# Designing a nanobody against a winged helix-turn-helix regulator

How does a small protein hold a surface that is greasy in the middle and charged around the edge? The target here is a winged helix-turn-helix transcriptional regulator from Sphingomonas sp., a member of a family known for binding DNA. The patch in question joins a helix face to a nearby strand and loops. Oily side chains need oily or aromatic partners, while polar and charged groups lose water when buried and must be repaid. No laboratory measurements stand behind what follows: structures and binding effects alike are computed predictions.

Target sequence: MPLRNREFELLSHLAAHPGRFVSRSRLLADIWGLAFDPGTNVVAVHISNLRAKLDRPFAYSMIEGAKGLGYRLNAV

Starting nanobody sequence: QVQLQESGGGLVQAGGSLRLSCVASGRTFSDILDVWFRQAPGKERKFVAAILGSDTNYAESVKGRFTISRDNAKNTVHLQMNSLKPEDTAVYYCHSYDFLSGRSYWGKGTQVTVSS

Here is the predicted structure of the unmutated complex.
């Protein structure tokens, strides 16, 4: 299932440090170039789309979210 | 032990082209995300391009000038860089993420210098 541009960039950032949380503010700055939170949950929407495309082939969740910490790819 | 080795960097005039290669050794790949990052002096490492299967993605600053490709038979990822600009000057790193093992691998980097 093809990834959209922002989804691909999001995945690439998480994969650079598997197992490490990347904060919402870091993702907004690095991917969207935003120094502020626009309040639209743009990160969460892209995470949801990415989960749908990744979890289906592997039949389990690859991306973990935690309040206050952000998102990570799970490491084995 | 998986190792990644970049090559193809060098000094080039603005408007020129370079082709980077990243050769992986010590593994057989399936479900691999390959990414090129770059780091300019005194700056944070930045995303350049990624490939997963037949899907590719590029940073906005390089779209239309750079092309990522993968040769699975040779375990090699390429970055074709055209219309180079001085702001493309950086150390370029290849990175691979293996979805099955959850492991991430980095090359040592190759310097690209674009003079005006």
């Amino acid at each position: 299932m093809p990834l959209r541009n922002r989804e691909f960039e999001l995945l690439s950032h998480l994969a650079a440090h598997p197992g490490r949380f990347v904060s919402r503010s870091r993702l907004l700055a690095d991917i969207w170039g935003l120094a502020f939170d626009p309040g639209t949950n743009v990160v969460a929407v892209h995470i949801s789309n990415l989960r749908a495309k990744l979890d289906r082939p592997f039949a389990y969740s690859m991306i973990e979210g935690a309040k206050g910490l952000g998102y990570r790819l799970n490491a084995v | 032990q998986v190792q990644l080795q970049e090559s193809g960097g060098g000094l080039v005039q603005a408007g020129g082209s370079l082709r980077l290669s990243c050769v992986a050794s010590g593994r057989t790949f399936s479900d691999i995300l390959d990414v090129w990052f770059r780091q300019a002096p005194g700056k944070e490492r930045k995303f350049v391009a990624a490939i997963l299967g037949s899907d590719t993605n590029y940073a906005e600053s390089v779209k239309g000038r750079f092309t990522i490709s993968r040769d699975n038979a040779k375990n090699t990822v390429h970055l074709q860089m055209n219309s180079l600009k001085p702001e493309d000057t950086a150390v370029y790193y290849c990175h691979s993420y293996d979805f099955l093992s959850g492991r991430s691998y980095w090359g040592k980097g190759t310097q690209v210098t674009v003079s005006s």

Residues are numbered sequentially along each chain, not by an antibody scheme. In the starting model, the binder's L33, A50 and L52 cover the target's F8, with L33 also reaching L11. The binder's N57 hydrogen-bonds to the backbone of N5. From CDR3, the third binding loop, Y97 lies against A15, P18 and L73, and F99 against L11, L54 and M62. Each trial changes the parent sequence, meaning the best design so far.

Trial 1. Two CDR3 residues of the binder, D98 and L100, have little to do at the interface: D98 has no steady target contact and L100 only grazes V76. What happens with D98I/L100R, which makes one oily and the other positively charged?

Prediction: the pair is predicted to be beneficial, and both swaps enter the parent sequence. Neither new side chain gains a steady contact of its own. The visible gain is elsewhere, a hydrogen bond from the binder's R45 to the target's H17. The contacts do not explain the result fully, nor do they divide the credit.

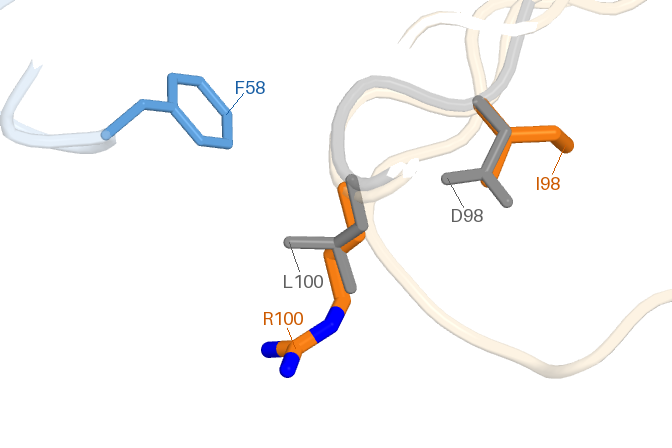
D98I/L100R beside the target's F58, with the old side chains in gray, the new ones in orange and the target's residues in blue. Only one of the repeated predictions is pictured each time, with dashes for its possible hydrogen bonds; the text goes by what most predictions agree on, which may be fewer bonds.

Trial 2. The binder's L52, in CDR2, rests on the target's F8. Can a ring that is more polar do the same job, as in L52H?

Prediction: the swap is predicted to diminish binding severely, so L52 stays. The model cannot place the variant reliably, leaving no new contacts to read. A likely reason is that histidine is more polar than leucine and suits an oily neighbor such as F8 less well.

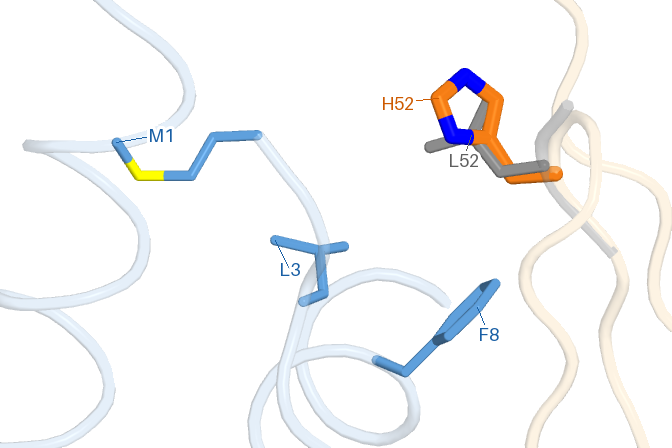
L52H near the target's M1, L3 and F8.

Trial 3. N57, also in CDR2, touches N5 and F8 and hydrogen-bonds to the backbone of N5. Would an oily side chain serve better there, while position 98 returns to its acid, in N57L/I98D?

Prediction: binding is predicted to fall sharply, and the parent sequence is unchanged. Leucine cannot make the side-chain hydrogen bond that asparagine made, which may be part of the cost. I98D changes at the same time, though, and without a dependable pose the two effects cannot be separated.

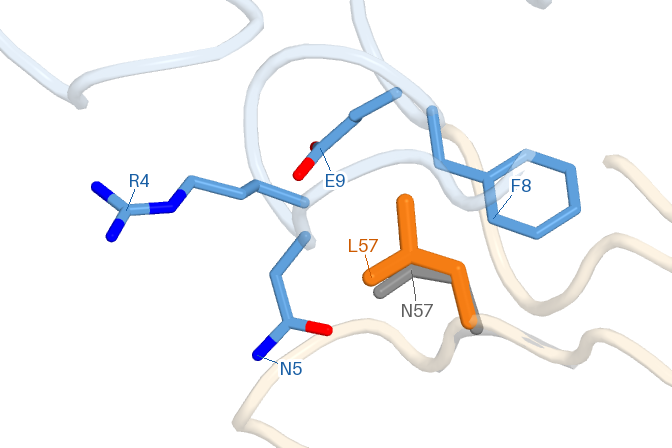
N57L near the target's R4, N5, F8 and E9, with the variant laid onto the earlier design's pose.

Trial 4. Suppose position 57 keeps a small polar group and its neighbor T56, which only brushes F8, is trimmed. What does T56A/N57T do?

Prediction: the pair is predicted to be neutral, and it is not carried forward. T57 still touches N5 and F8 and still hydrogen-bonds to N5, while A56 makes only light contact. Elsewhere, the R45 bond to H17 goes and a salt bridge from the binder's K46 to the target's D30 appears. Retained polarity at 57 plausibly helps to keep the balance level.

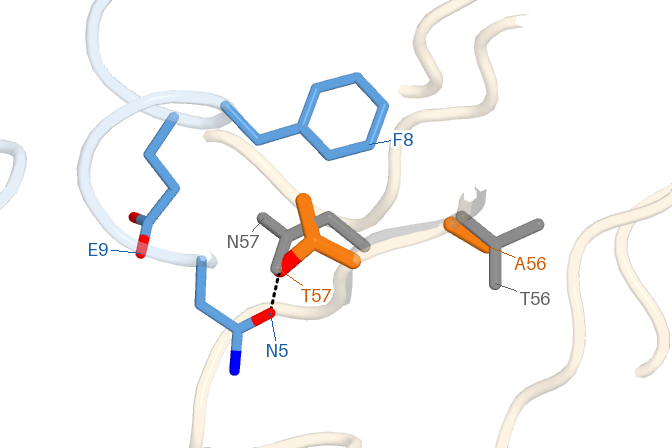
N57T/T56A near the target's N5, F8 and E9.

Trial 5. Now to the aromatic pair in CDR3. In the parent sequence, Y97 lies on A15, P18, M62 and L73, and F99 on L11, F58 and M62. What if one becomes charged and the other gains a hydroxyl, in Y97R/F99Y?

Prediction: this is predicted to be strongly deleterious, and both original residues remain. No trustworthy pose emerges. Placing arginine's charge among mostly oily neighbors is a probable cost, but the trial cannot say how much of the loss belongs to F99Y.

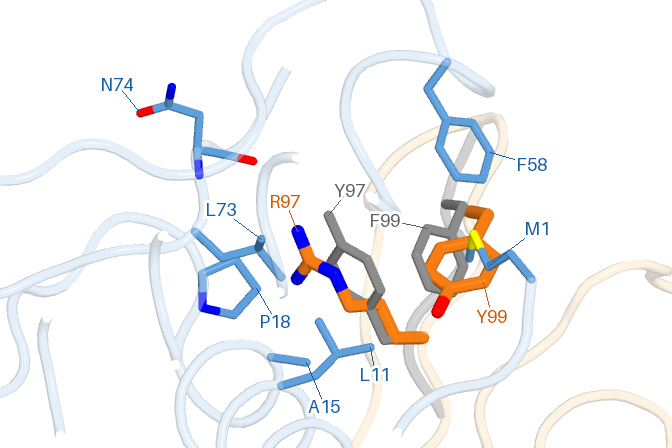
F99Y/Y97R near the target's M1, L11, A15, P18, F58, L73 and N74, with the variant laid onto the earlier design's pose.

Trial 6. Does the sign of the charge matter at 97? Y97D/S104P tries an acid there and also stiffens S104, which sits against P18.

Prediction: the pair is predicted to diminish binding greatly, and the parent sequence stands. Again the model finds no placement it can trust. Aspartate is small and charged, so it probably cannot replace the broad tyrosine ring, though S104P may contribute too.

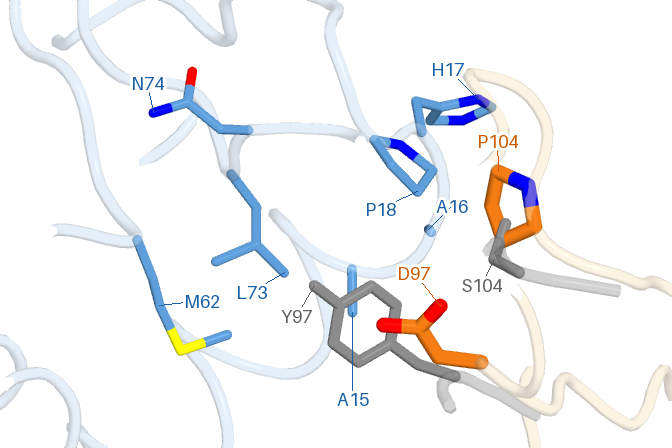
Y97D/S104P near the target's A15, A16, H17, P18, M62, L73 and N74, with the variant laid onto the earlier design's pose.

Trial 7. The binder's D55, in CDR2, lies against F8, an oily partner for a charged residue. What does D55S change?

Prediction: the swap is predicted to boost binding, and S55 joins the parent sequence. S55 still touches F8, now without a negative charge, which may make burial cheaper. The whole pose also shifts. N57 now hydrogen-bonds to S12, F47 meets A16, and the backbones of G102 and V76 bond. In exchange, the E44 salt bridge to R26, the R45 bond to H17 and V35's contact with S12 are lost.

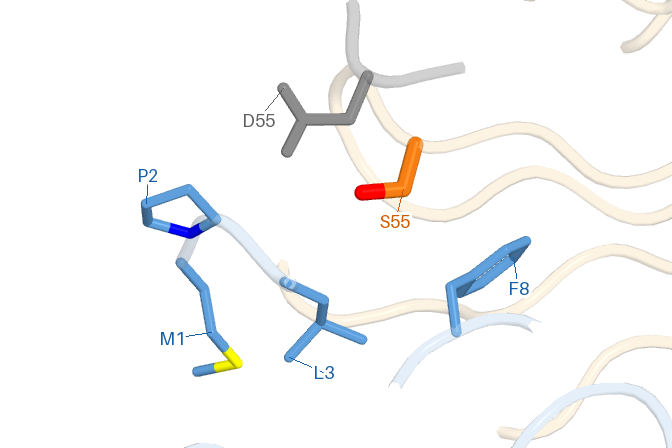
D55S near the target's M1, P2, L3 and F8.

Trial 8. If losing a charge is one option at 55, what about D31 in CDR1, which rests on F58? D31N removes the charge and keeps nearly the same shape.

Prediction: the swap is predicted to diminish binding, so D31 is kept. N31 still touches F58, so the local contact does not explain the drop. The losses lie elsewhere: N57's bond to S12, F47's contact with A16 and the backbone bond between G102 and V76. F99 does gain L11.

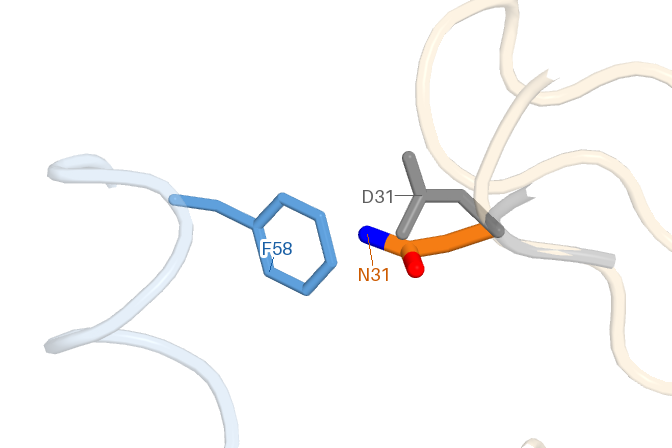
D31N beside the target's F58, with the old binder laid onto the new pose.

Trial 9. Two positions now bond to the target: N57 to S12 through its side chain, and G102 to V76 through its backbone. What follows from N57D/G102H, an acid at one and a ring at the other?

Prediction: together they are predicted to be deleterious, and neither is adopted. H102 finds N74 and A75, bonding to the backbone of N74, but the backbone bond to V76 is gone. D57 gives up S12 for N5 and the backbone of E9. An acid close to the acidic E9 is a plausible drawback, but this pair alone cannot show which swap does the harm.

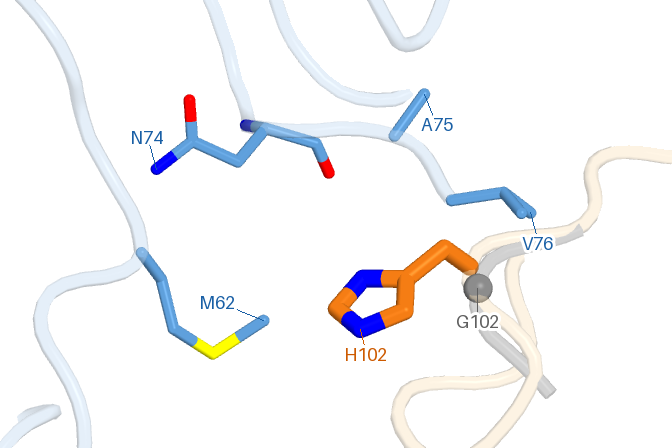
G102H near the target's M62, N74, A75 and V76, with the old binder laid onto the new pose.

Trial 10. What does the acid do by itself? N57D leaves G102 in place.

Prediction: the single swap is predicted to diminish binding, and N57 stays. D57 makes the same contacts as in the previous trial, and once more the bond to S12 and the backbone bond at G102 disappear as the pose moves. So N57D is unfavorable on its own, probably because of its added negative charge near E9. G102H remains unjudged.

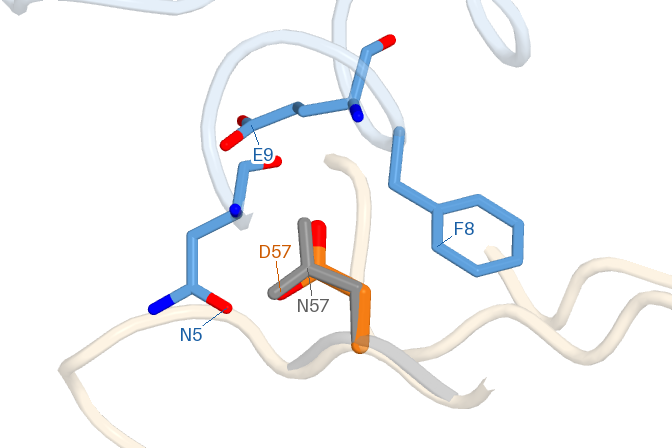
N57D near the target's N5, F8 and E9, with the old binder laid onto the new pose.

Trial 11. The pose has moved since L52H was first tried. Does the swap fare differently in the present parent sequence, where L52 still rests on F8?

Prediction: L52H is again predicted to be strongly deleterious, and L52 is retained. As before, the variant has no reliable placement. The same inference holds: this oily spot appears to suit leucine better than the more polar histidine.

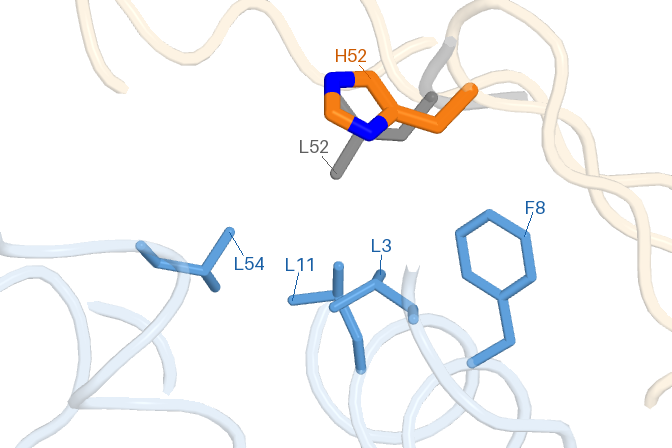
L52H near the target's L3, F8, L11 and L54.

Trial 12. Y97 now touches M62 and L73, and G102 offers only its backbone. What if both carry larger rings, in Y97W/G102H?

Prediction: the pair is predicted to boost binding greatly, and both swaps enter the parent sequence. W97 spreads over P18, M62, L73, N74 and A75. H102 reaches Y60, M62 and V76 while keeping the backbone bond to V76. L52 also gains L54. More aromatic surface over an oily patch is a reasonable explanation, but the two swaps were not tested apart in this setting.

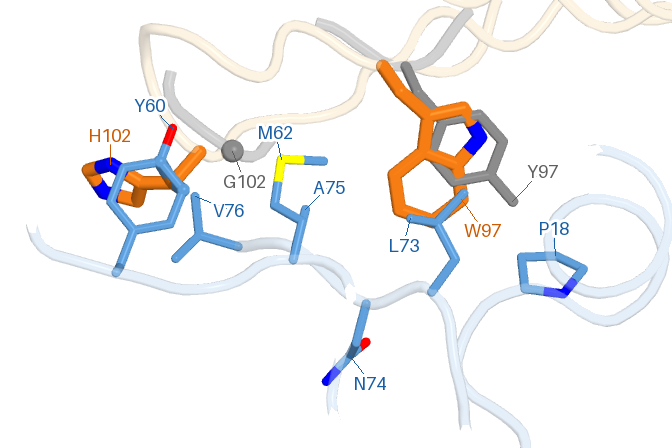
Y97W/G102H near the target's P18, Y60, M62, L73, N74, A75 and V76.

Trial 13. F99 now sits among L54, M62, I63 and L73. Can that pocket take an acid, as in F99D?

Prediction: the swap is predicted to diminish binding drastically, and F99 stays. The model loses any dependable pose. With all four neighbors oily, a charged side chain is probably costly to bury, and here no second swap clouds the reading.

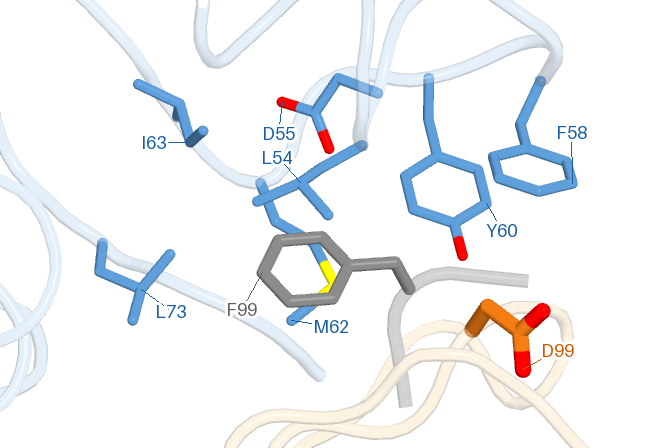
F99D near the target's L54, D55, F58, Y60, M62, I63 and L73, with the variant laid onto the earlier design's pose.

Trial 14. What if the pocket residue stays uncharged but shrinks, while H102 becomes flexible and oily, in F99A/H102M?

Prediction: the pair is predicted to be highly deleterious, and the parent sequence holds. No credible placement is found. Alanine offers far less surface than phenylalanine, a likely part of the loss, though H102M cannot be cleared.

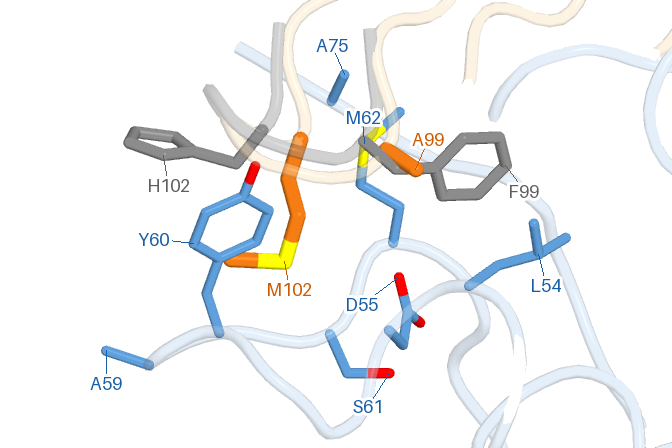
H102M/F99A near the target's L54, D55, A59, Y60, S61, M62 and A75, with the variant laid onto the earlier design's pose.

Trial 15. Would a ring with a hydroxyl be enough at 99? I51L/F99Y tests it alongside a subtle reshaping of I51, which lightly touches F8.

Prediction: binding is predicted to drop steeply, and both residues are kept. The pose is again unreliable. Tyrosine's extra polar group may sit poorly among oily neighbors, but I51L shares the trial and the blame stays open.

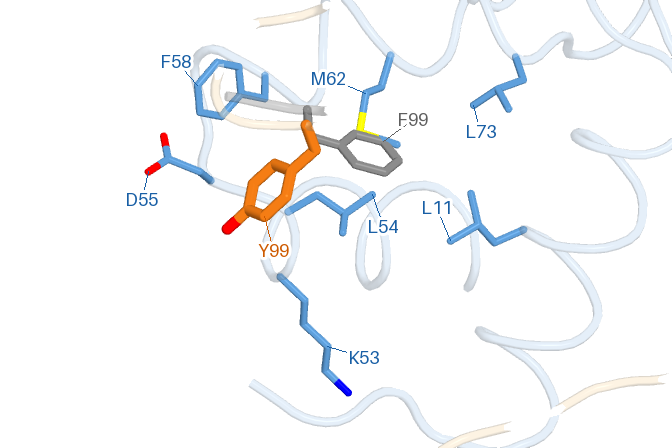
F99Y near the target's L11, K53, L54, D55, F58, M62 and L73.

Trial 16. How much can two light contacts matter? I51V trims one side chain near F8, and T56N changes another, as I51V/T56N.

Prediction: quite a lot, since the pair is predicted to be strongly deleterious and is set aside. Both residues still lightly touch F8. The change shows elsewhere: L52 loses L3 and L54, and F37 loses P18, while D31 gains F58 and F47 gains S12. Slimmer packing at 51 may disturb its surroundings, but the contacts do not settle it.

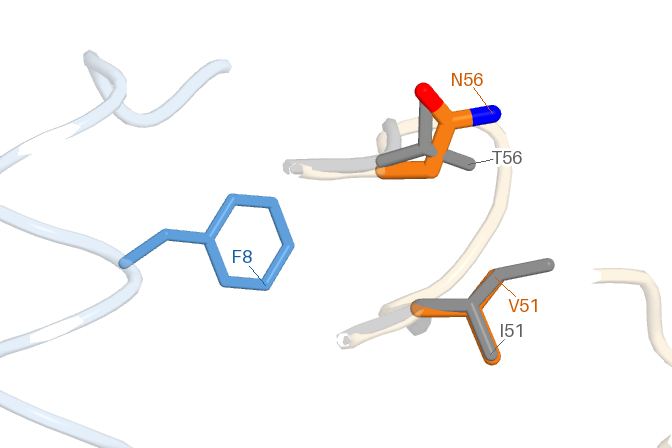
T56N/I51V beside the target's F8, with the old binder laid onto the new pose.

Trial 17. Could an oily side chain without a ring fill the pocket at 99, while A50, against F8, becomes a long charged residue? That is A50R/F99I.

Prediction: the combination is predicted to weaken binding severely, and neither swap is kept. No firm pose results. Arginine's bulk and charge probably fit badly where small alanine meets F8, yet F99I may also contribute.

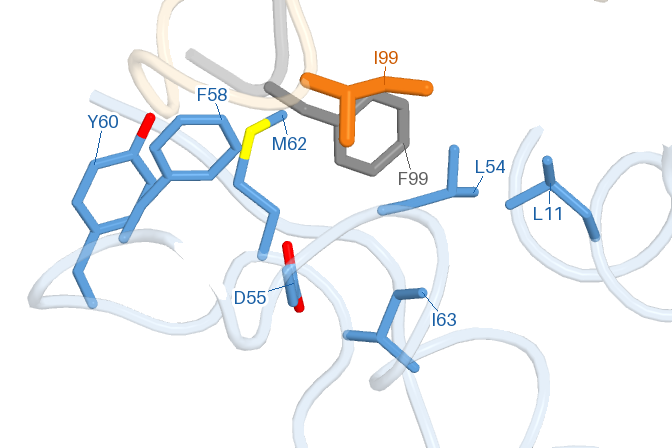
F99I near the target's L11, L54, D55, F58, Y60, M62 and I63, with the variant laid onto the earlier design's pose.

Trial 18. L33 covers F8 and L11, and H95 lies on P18. What does L33I/H95L do, changing leucine's shape at one position and replacing a polar ring with an oily chain at the other?

Prediction: the pair is predicted to be severely deleterious, and the parent sequence keeps L33 and H95. The variant lacks a reliable pose. Isoleucine is as oily as leucine, so greasiness alone does not explain the result; the contacts leave the cause open.

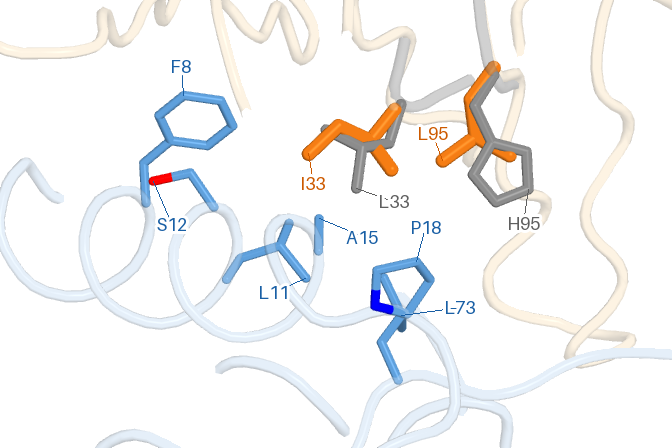
L33I/H95L near the target's F8, L11, S12, A15, P18 and L73, with the variant laid onto the earlier design's pose.

The best design overall is therefore the parent sequence set in trial 12, carrying D98I, L100R, D55S, Y97W and G102H. It is predicted to bind far better than the start, with moderate confidence in its modelled interface.

Final nanobody sequence: QVQLQESGGGLVQAGGSLRLSCVASGRTFSDILDVWFRQAPGKERKFVAAILGSSTNYAESVKGRFTISRDNAKNTVHLQMNSLKPEDTAVYYCHSWIFRSHRSYWGKGTQVTVSS

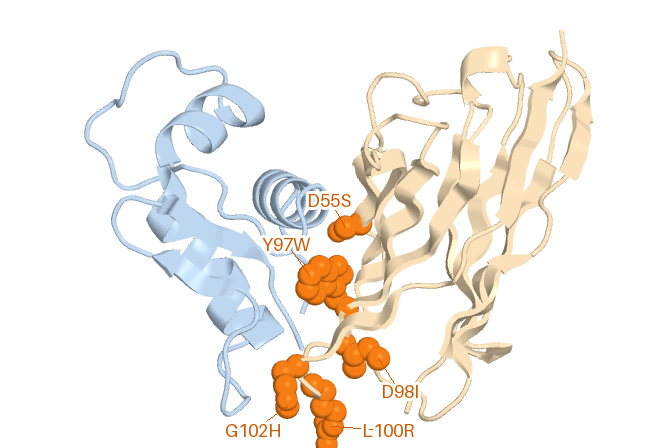
The whole final complex, with the target in pale blue, the binder in pale orange and the side chains that differ from the start as orange spheres.

What, then, does this target want from a binder? The predictions favor an oily CDR2 and CDR1 surface over F8: L52 is the clearest case, since histidine fails there twice on its own, while L33 and A50 were changed only in losing pairs. At 55, small uncharged serine is favored over aspartate. At 57, a polar, uncharged side chain looks best: asparagine is kept, threonine is tolerated alongside T56A, and aspartate alone is unfavorable.

In CDR3, the predictions favor a broad aromatic at 97, facing P18, M62 and L73, and phenylalanine at 99, among L54, M62, I63 and L73. Tryptophan at 97 succeeds only together with H102, so their credit is shared. At 99, aspartate fails alone; tyrosine, alanine and isoleucine fail only in company, so the case against them is weaker.

Avoid placing charge in the oily pockets, but do not strip every charge: D31 is favored over asparagine although both touch F58. And treat quiet positions with care, because I51V/T56N is predicted to cost much while its own contacts barely change.